# Reshaping a minibinder against a Gilvibacter BLUF domain protein

The surface covered by this binder was a largely hydrophobic patch on a BLUF domain-containing protein from Gilvibacter. It ran from a strand with exposed backbone groups across to the target's last helix, with histidine-bearing loops at its margins.

Target sequence: MKTSIHTVCYVSTAISTITNDNVNEVFDGIVEKNLSLGITGVLLFSHENFMQVMEGPPHNLLPLYETIKRDQRHHHIIEILNQSTSERMFENYQTGFSIVDNSDQIFSLQKYLRFIEDNFDGAVKKRAEVVRPFIY

Starting binder, with 63 residues and three helices: MTDEERQELADVLEELMHRMTKSGPGSEEQAPHYPKEARAFFADHDEETARRNLDVAREIRAQ

Structure prediction before any mutation:
Amino acid sequence: MKTSIHTVCYVSTAISTITNDNVNEVFDGIVEKNLSLGITGVLLFSHENFMQVMEGPPHNLLPLYETIKRDQRHHHIIEILNQSTSERMFENYQTGFSIVDNSDQIFSLQKYLRFIEDNFDGAVKKRAEVVRPFIY
Amino acid sequence: MTDEERQELADVLEELMHRMTKSGPGSEEQAPHYPKEARAFFADHDEETARRNLDVAREIRAQ
Repeated sequence: MKTSIHTVCYVSTAISTITNDNVNEVFDGIVEKNLSLGITGVLLFSHENFMQVMEGPPHNLLPLYETIKRDQRHHHIIEILNQSTSERMFENYQTGFSIVDNSDQIFSLQKYLRFIEDNFDGAVKKRAEVVRPFIY
Repeated sequence: MTDEERQELADVLEELMHRMTKSGPGSEEQAPHYPKEARAFFADHDEETARRNLDVAREIRAQ
């Protein structure tokens, strides 16, 4: 059975109390919660900013994104992608959803997106090309 | 959205990258490839979303 998939990508500024030392505690349980909603993607915390990609059923993803936009733990949200998509980028990356907050994970994510760019065509290749520059 | 406004959004995103680079080791090599992909992509957003992003970008630049 085919499923309708939606993809959202945004960048934002984290509040100053979120650091590399506490980000995994702050977002404890987010991986399991997102996967239970059929949402794959990544949450990157780097240089006091967030970048997040979320992919999944629009009936779960779009309300979650509205909640995220109201979340007081970040501000200055710039929306990079918000579109219906036929394929996921992150279904096979790690467990499907990951928090990325250190140099080794950032490098791994960069390599993964480059792999997508090099081995896929069409819309998924274009999305990877758009997302990869924000990973640093 | 005008070409000037799209360029402005791309410039602010580049400035955010430069601010982040300056808080770590100060190397311009980490910044150069970002704006090209971002600018091409912003042409795909609808007008309302693009203007909202531009408003946020202007707010960031004013800080």

At the start, binder helix 1 lay against target Ile78, His47, Asn49 and Tyr136. Helix 2 covered target Ile80, Leu81, Val130, Pro133 and Phe134, while helix 3 met target His76, Ile78 and Glu79.

Each candidate was made from, and compared with, the best design so far, called the template. However believable they seem, all structures and binding effects here were computed, not measured.

1. With Ile60His, the candidate was expected to be a weaker binder. Ile60, on helix 3, had rested against target His76, and the variant could not be placed reliably. A polar ring may have been a poor substitute for that hydrophobic contact.

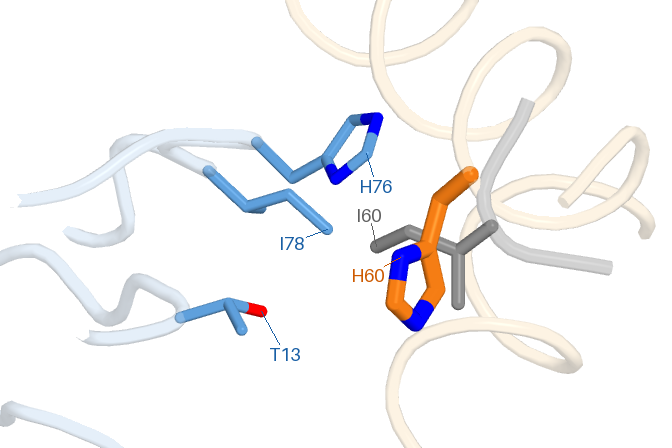
Ile60His beside target His76 and Ile78, with the old side chain gray, the new one orange and target residues blue. The close-ups each come from a single predicted structure, whose polar contacts are dashed; the description keeps to bonds found in a majority of the models.

2. Ala31Met/Phe41Ile strengthened the modelled interaction and became the template. Both sites lay on helix 2, where position 31 made no lasting target contact before or after. Ile41 kept phenylalanine's contacts with target Leu81 and Val130 but lost Ile80, and binder His45 gained target Leu81. The smaller side chain may have fitted better, though neither replacement was tested alone.

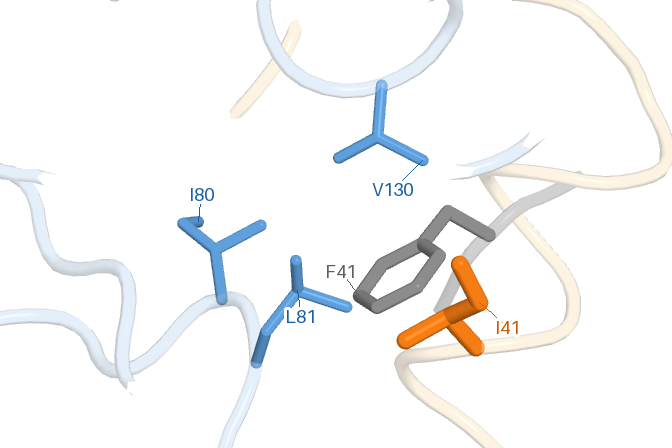
Phe41Ile among target Ile80, Leu81 and Val130.

3. Val56Gln left predicted binding about the same, so the template stayed. On helix 3, valine had touched target His76 and Ile78. Glutamine instead lay against His76 and Ile77 and hydrogen-bonded to the His76 backbone, perhaps offsetting the lost hydrophobic contact.

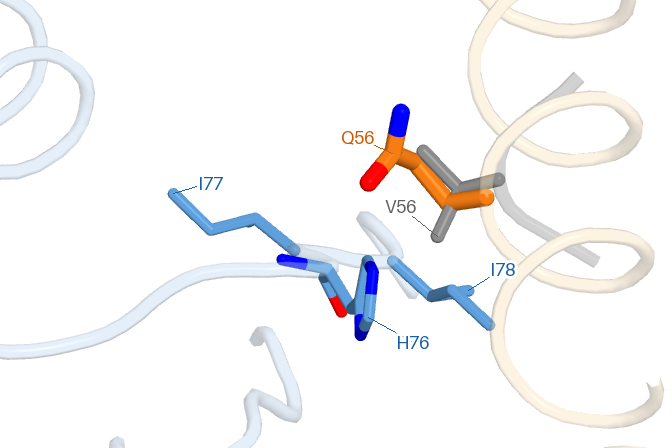
Val56Gln with target His76, Ile77 and Ile78.

4. The modelled interaction got much weaker with Met20Phe/Arg52Leu. Met20, on helix 1, had nestled against target Asn49 and Met51, its backbone hydrogen-bonding to Ser46 and His47. Removing helix 3's Arg52 from near target Lys69 might have eased charge repulsion, yet no dependable binding arrangement emerged. A rigid ring at position 20 was one possible cause.

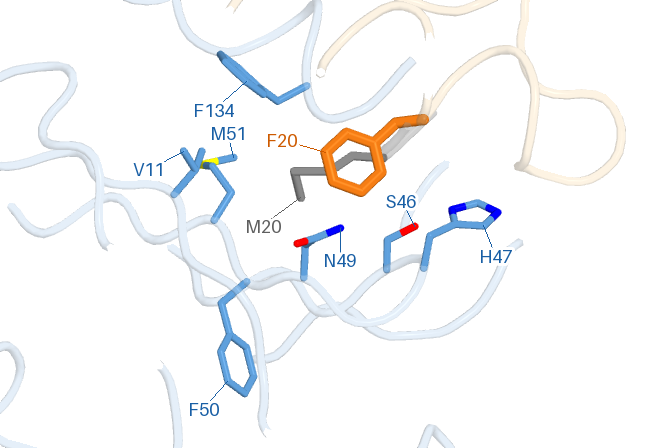
Met20Phe, laid onto the earlier design's pose, near target Ser46, His47, Asn49 and Met51.

5. Asn53Asp was expected to give a weaker binder. Either residue at this helix 3 site touched target Ile78 and Glu79 and hydrogen-bonded to the Glu79 backbone. Placing a negative charge beside that glutamate was plausibly the problem; contacts with target Leu81 and Tyr136 also disappeared elsewhere.

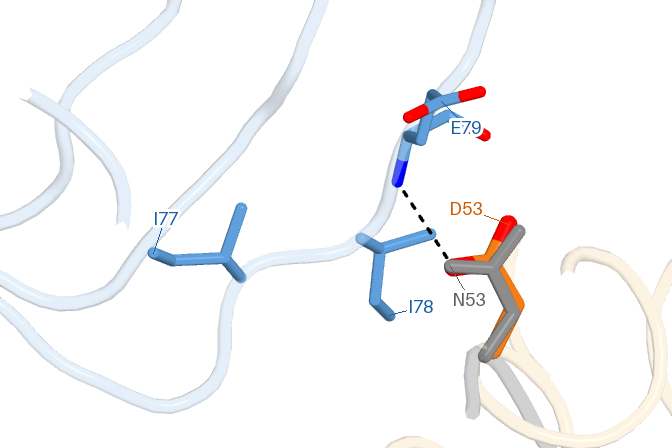
Asn53Asp alongside target Ile77, Ile78 and Glu79.

6. Met20Ile/Lys22Pro weakened the modelled interaction. The binder's loop residue Lys22 had only grazed target His47, while Met20 had been well engaged. The variant's placement was uncertain, and either a branched side chain in the helix or a backbone-restricting proline could have been responsible.

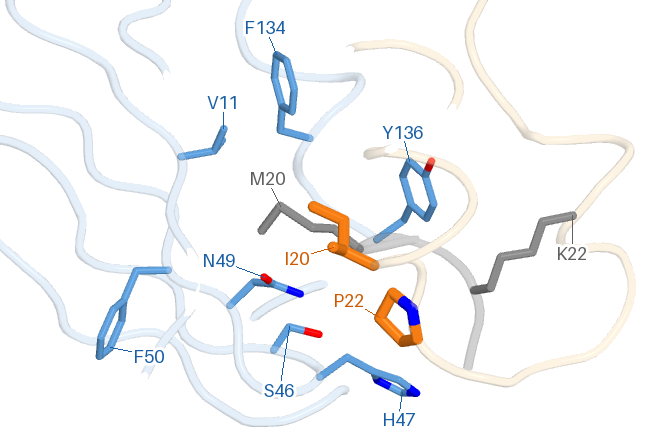
Met20Ile/Lys22Pro near target Ser46, His47, Asn49 and Tyr136.

7. The Gly24His candidate was expected to be a stronger binder and was carried forward. Glycine in this loop had made no persistent target contact. Histidine reached target Ile106 and hydrogen-bonded to Ser46 and the Ile135 backbone. Its ring, able both to pack and to hydrogen-bond, apparently outweighed the contacts that binder His45 lost with target Glu79 and Leu81.

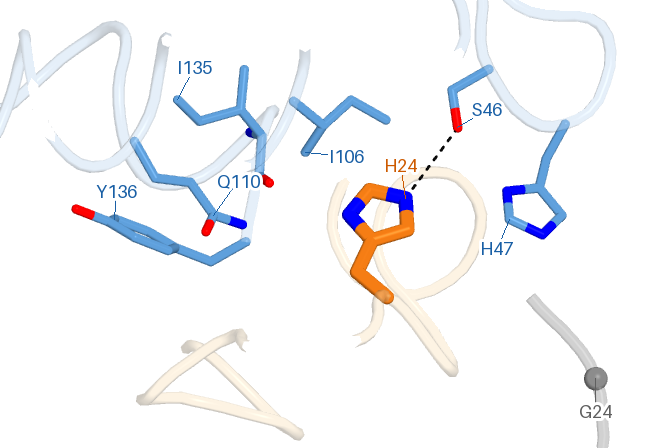
Gly24His with target Ser46, Ile106 and Ile135, the old binder laid onto the new pose.

8. Tyr34Ile made the modelled interaction much weaker. From helix 2, tyrosine had covered target Pro133 and Phe134 and hydrogen-bonded to the Val130 backbone. The shorter isoleucine held none of these contacts, and binder Met20 lost its backbone bond to target Ser46, suggesting a disturbance beyond the replaced residue.

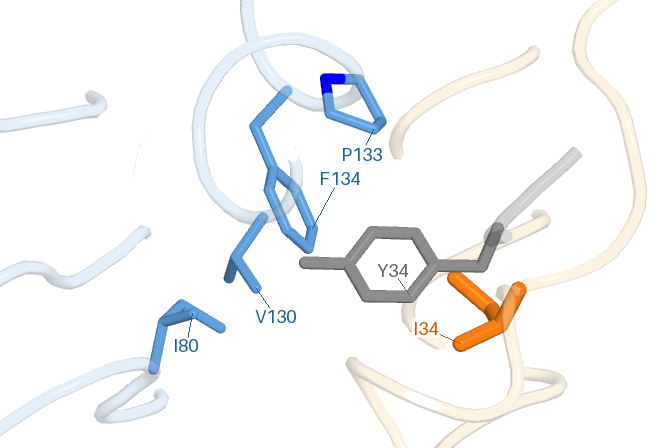
Tyr34Ile facing target Val130, Pro133 and Phe134.

9. A much weaker binder was expected from Thr49Ile. Threonine, on helix 3, had sat against target Glu79, and the variant found no convincing placement. A small polar residue probably suited that acidic neighbour better than a larger hydrophobic one.

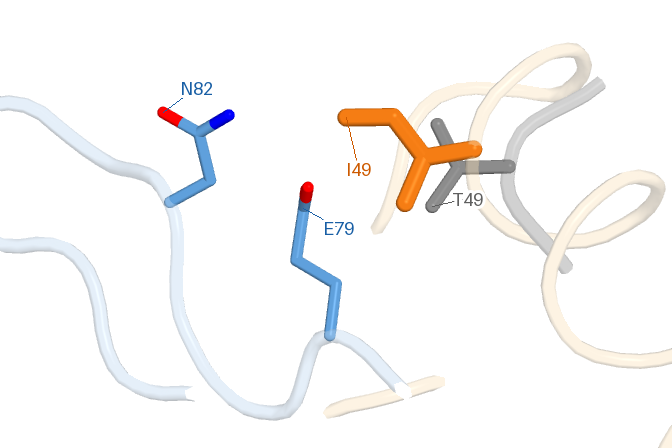
Thr49Ile next to target Glu79 and Asn82.

10. With His45Phe/Val56Tyr, the modelled interaction got much weaker. In the binder's loop, phenylalanine touched target Glu79 and Ile80 but could not reproduce histidine's hydrogen bond to the Ile80 backbone. Tyr56 kept target His76 and traded Ile78 for Ile77. The missing bond, the added bulk or both may have mattered.

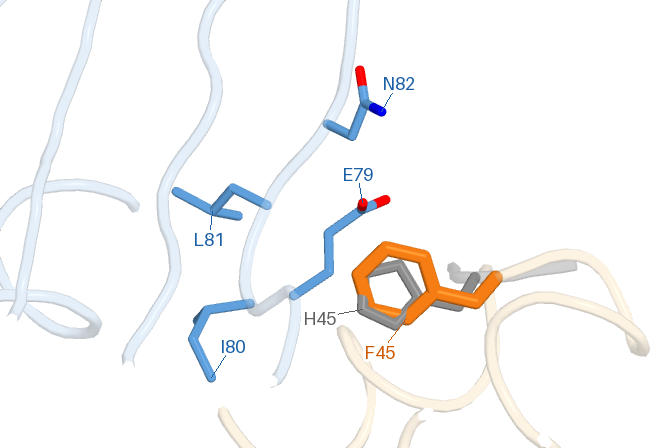
His45Phe by target Glu79, Ile80 and Leu81.

11. Phe42Val was expected to make a much stronger binder, and it entered the template. The helix 2 phenylalanine had merely brushed target Ile80, and valine made no consistent target contact. Elsewhere, binder Arg19 gained a salt bridge to target Glu48 and a hydrogen bond to the His47 backbone, while a few other contacts lapsed. Removing an underused ring may have let the binder settle better.

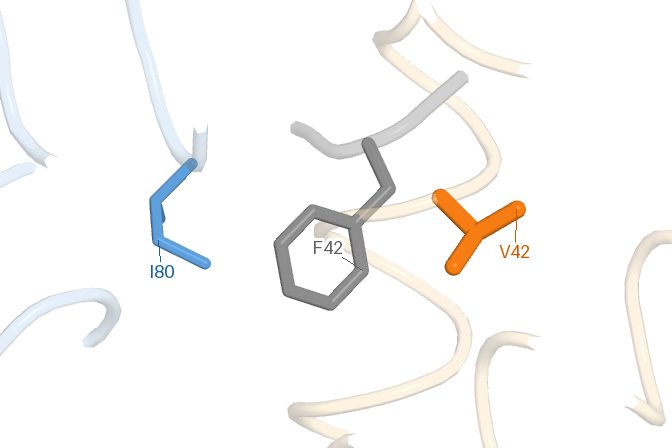
Phe42Val near target Ile80.

12. Val56Trp greatly weakened the modelled interaction. Tryptophan kept target His76 but lost Ile78, and the polar links from binder Arg19 and His45 vanished. Since glutamine had given up Ile78 without penalty, excess bulk seemed the likelier explanation.

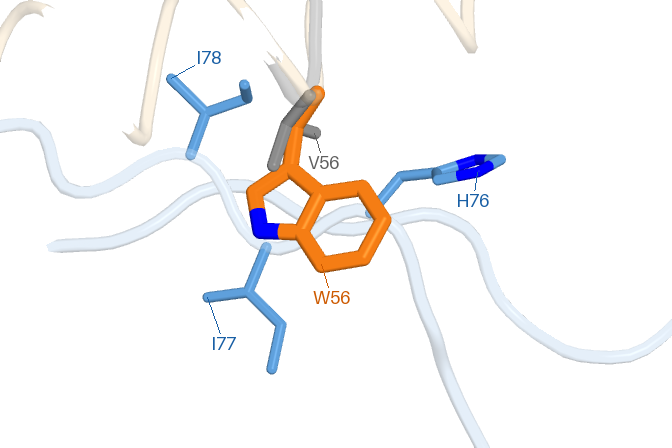
Val56Trp beside target His76, Ile77 and Ile78.

13. The candidate carrying Leu13Val/Glu59Asp was expected to be a weaker binder. On helix 1, Leu13 had leaned on target Ile78, whereas valine only skimmed Phe134. On helix 3, Asp59 added a hydrogen bond to target His76. That gain may have been outweighed by the lost leucine contact and by binder Arg19 releasing target His47 and Glu48.

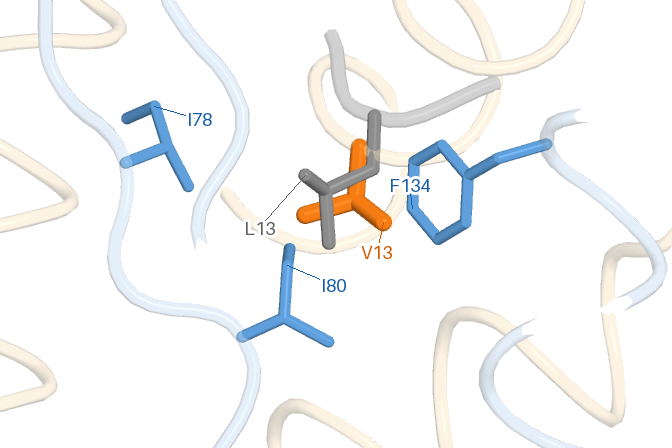
Leu13Val among target Ile78, Ile80 and Phe134.

14. The modelled interaction hardly changed with Gln30Met/Tyr34Trp, which was not kept. On helix 2, methionine preserved glutamine's contact with target Tyr136. Tryptophan stayed on target Pro133 but lacked the hydrogen bond that tyrosine made to the Tyr136 backbone in this template. Gains and losses elsewhere may have balanced out.

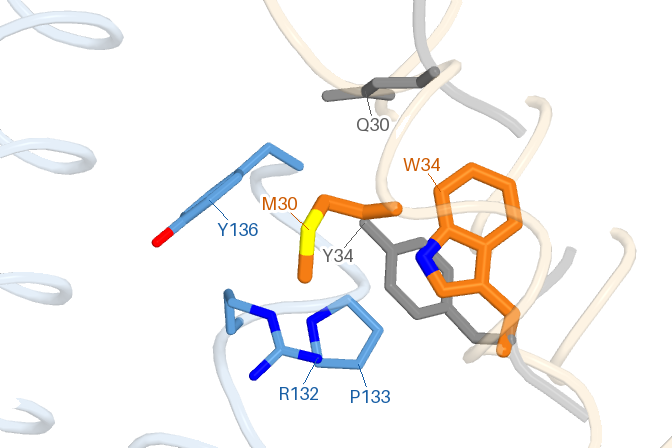
Gln30Met/Tyr34Trp with target Arg132, Pro133 and Tyr136.

15. Tyr34Asn was expected to bind about as well as the template, which was retained. Asparagine gave up target Pro133 and Tyr136, while binder Leu13 and Met20 gained target Ile80 and Ser46, respectively. The ring thus appeared dispensable here. The contacts did not fully explain why isoleucine had fared so differently, though the template had since changed.

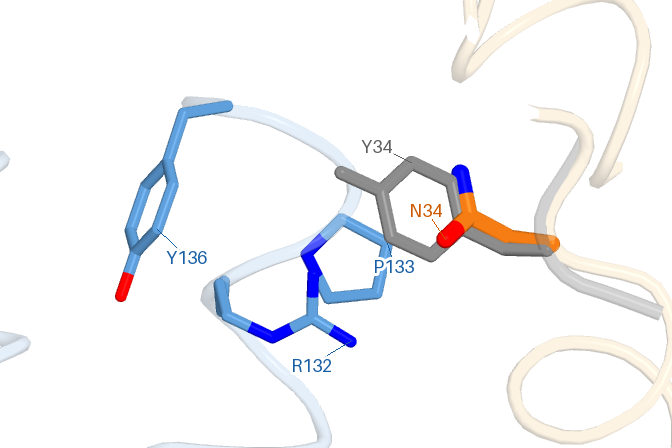
Tyr34Asn opposite target Arg132, Pro133 and Tyr136.

16. With Ser23Gly, the modelled interaction got stronger, and the replacement was adopted. This loop position lost its hydrogen bond to target His47, but the backbone of binder Lys22 formed one instead. Binder Met20 also gained target Phe50, and binder Thr21 gained target Tyr136. Glycine's flexibility may have helped its neighbours seat themselves.

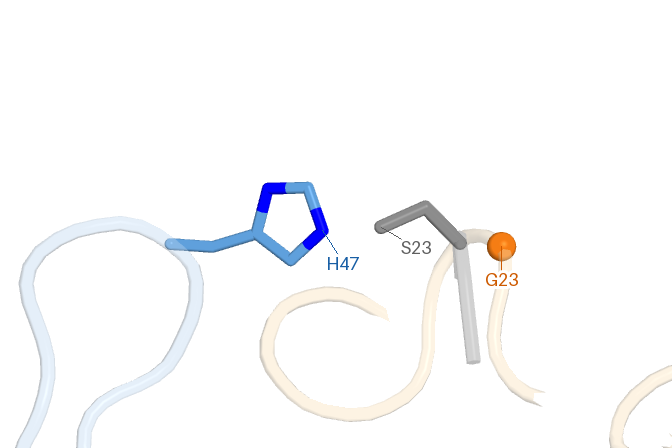
Ser23Gly beside target His47.

17. Met17Val/Ile41Trp was expected to yield a much weaker binder. Position 17, on helix 1, still touched target Pro133 and Phe134. Trp41 kept target Ile80 and Val130 but lost Phe134, and the salt bridge from binder Glu37 to target Arg132 broke. Crowding by tryptophan was plausible, though valine's poor fit to helices could also have contributed.

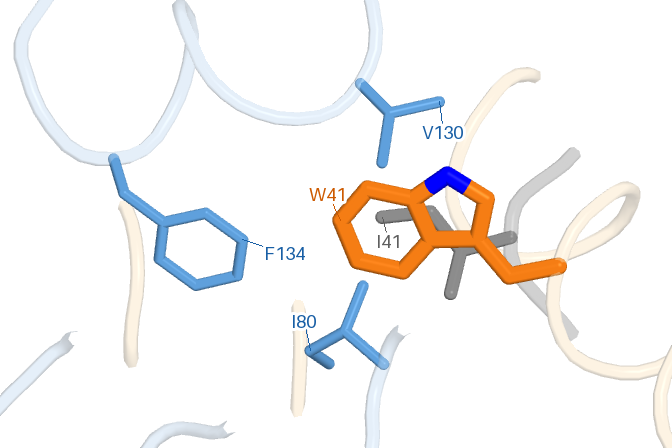
Ile41Trp among target Ile80, Val130 and Phe134.

18. The modelled interaction got weaker with Val12Tyr. Tyrosine, on helix 1, lay against target Ile78, which valine had scarcely reached. However, binder Leu13 lost that same partner, and binder Met20 lost target Phe50 and Met51. The new ring seemed to displace existing packing.

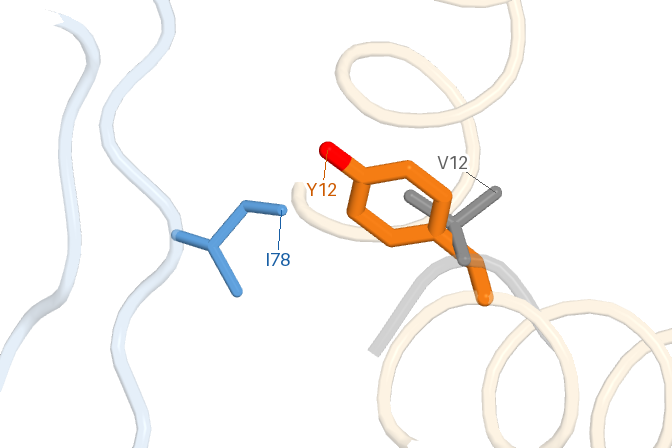
Val12Tyr next to target Ile78.

The best design overall was candidate 16, carrying Ser23Gly/Gly24His/Ala31Met/Phe41Ile/Phe42Val. It was expected to be a much stronger binder than the start, and its interface was predicted with confidence.

Final sequence: MTDEERQELADVLEELMHRMTKGHPGSEEQMPHYPKEARAIVADHDEETARRNLDVAREIRAQ

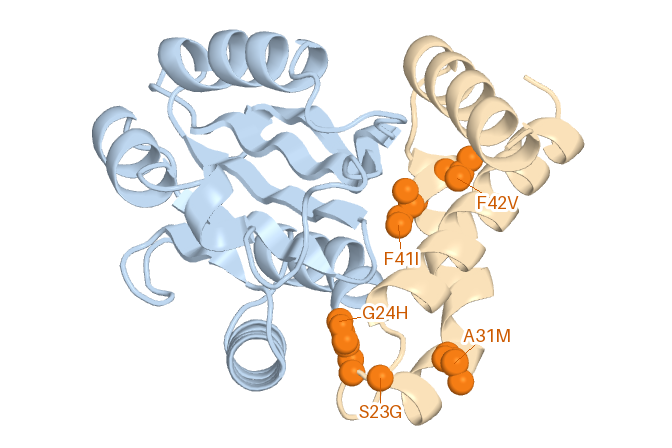
The whole final complex, with the target pale blue, the binder pale orange and side chains that differ from the start as orange spheres.

Against this target, the predictions favored moderately sized hydrophobic side chains across the central patch: binder Leu13 and Val56 on target Ile78, Met17 and Ile41 around target Phe134, Met20 against target Leu44 and Asn49 through Met51, and Ile60 on target His76. Around these, they favored histidines at binder positions 24 and 45 that hydrogen-bonded to the target backbone, and neutral polar residues at 49 and 53 near target Glu79. Binder Glu37 and Arg52 supplied salt bridges to target Arg132 and Glu79.

Smaller residues were preferred at binder positions 23 and 42, even without direct contact, while position 34 tolerated asparagine in one template but not isoleucine in another. The predictions disfavored a negative charge at 53 and large rings at 12 and 56. Rings at 20, 41 and 45 also looked unfavorable, though that evidence came only from paired replacements.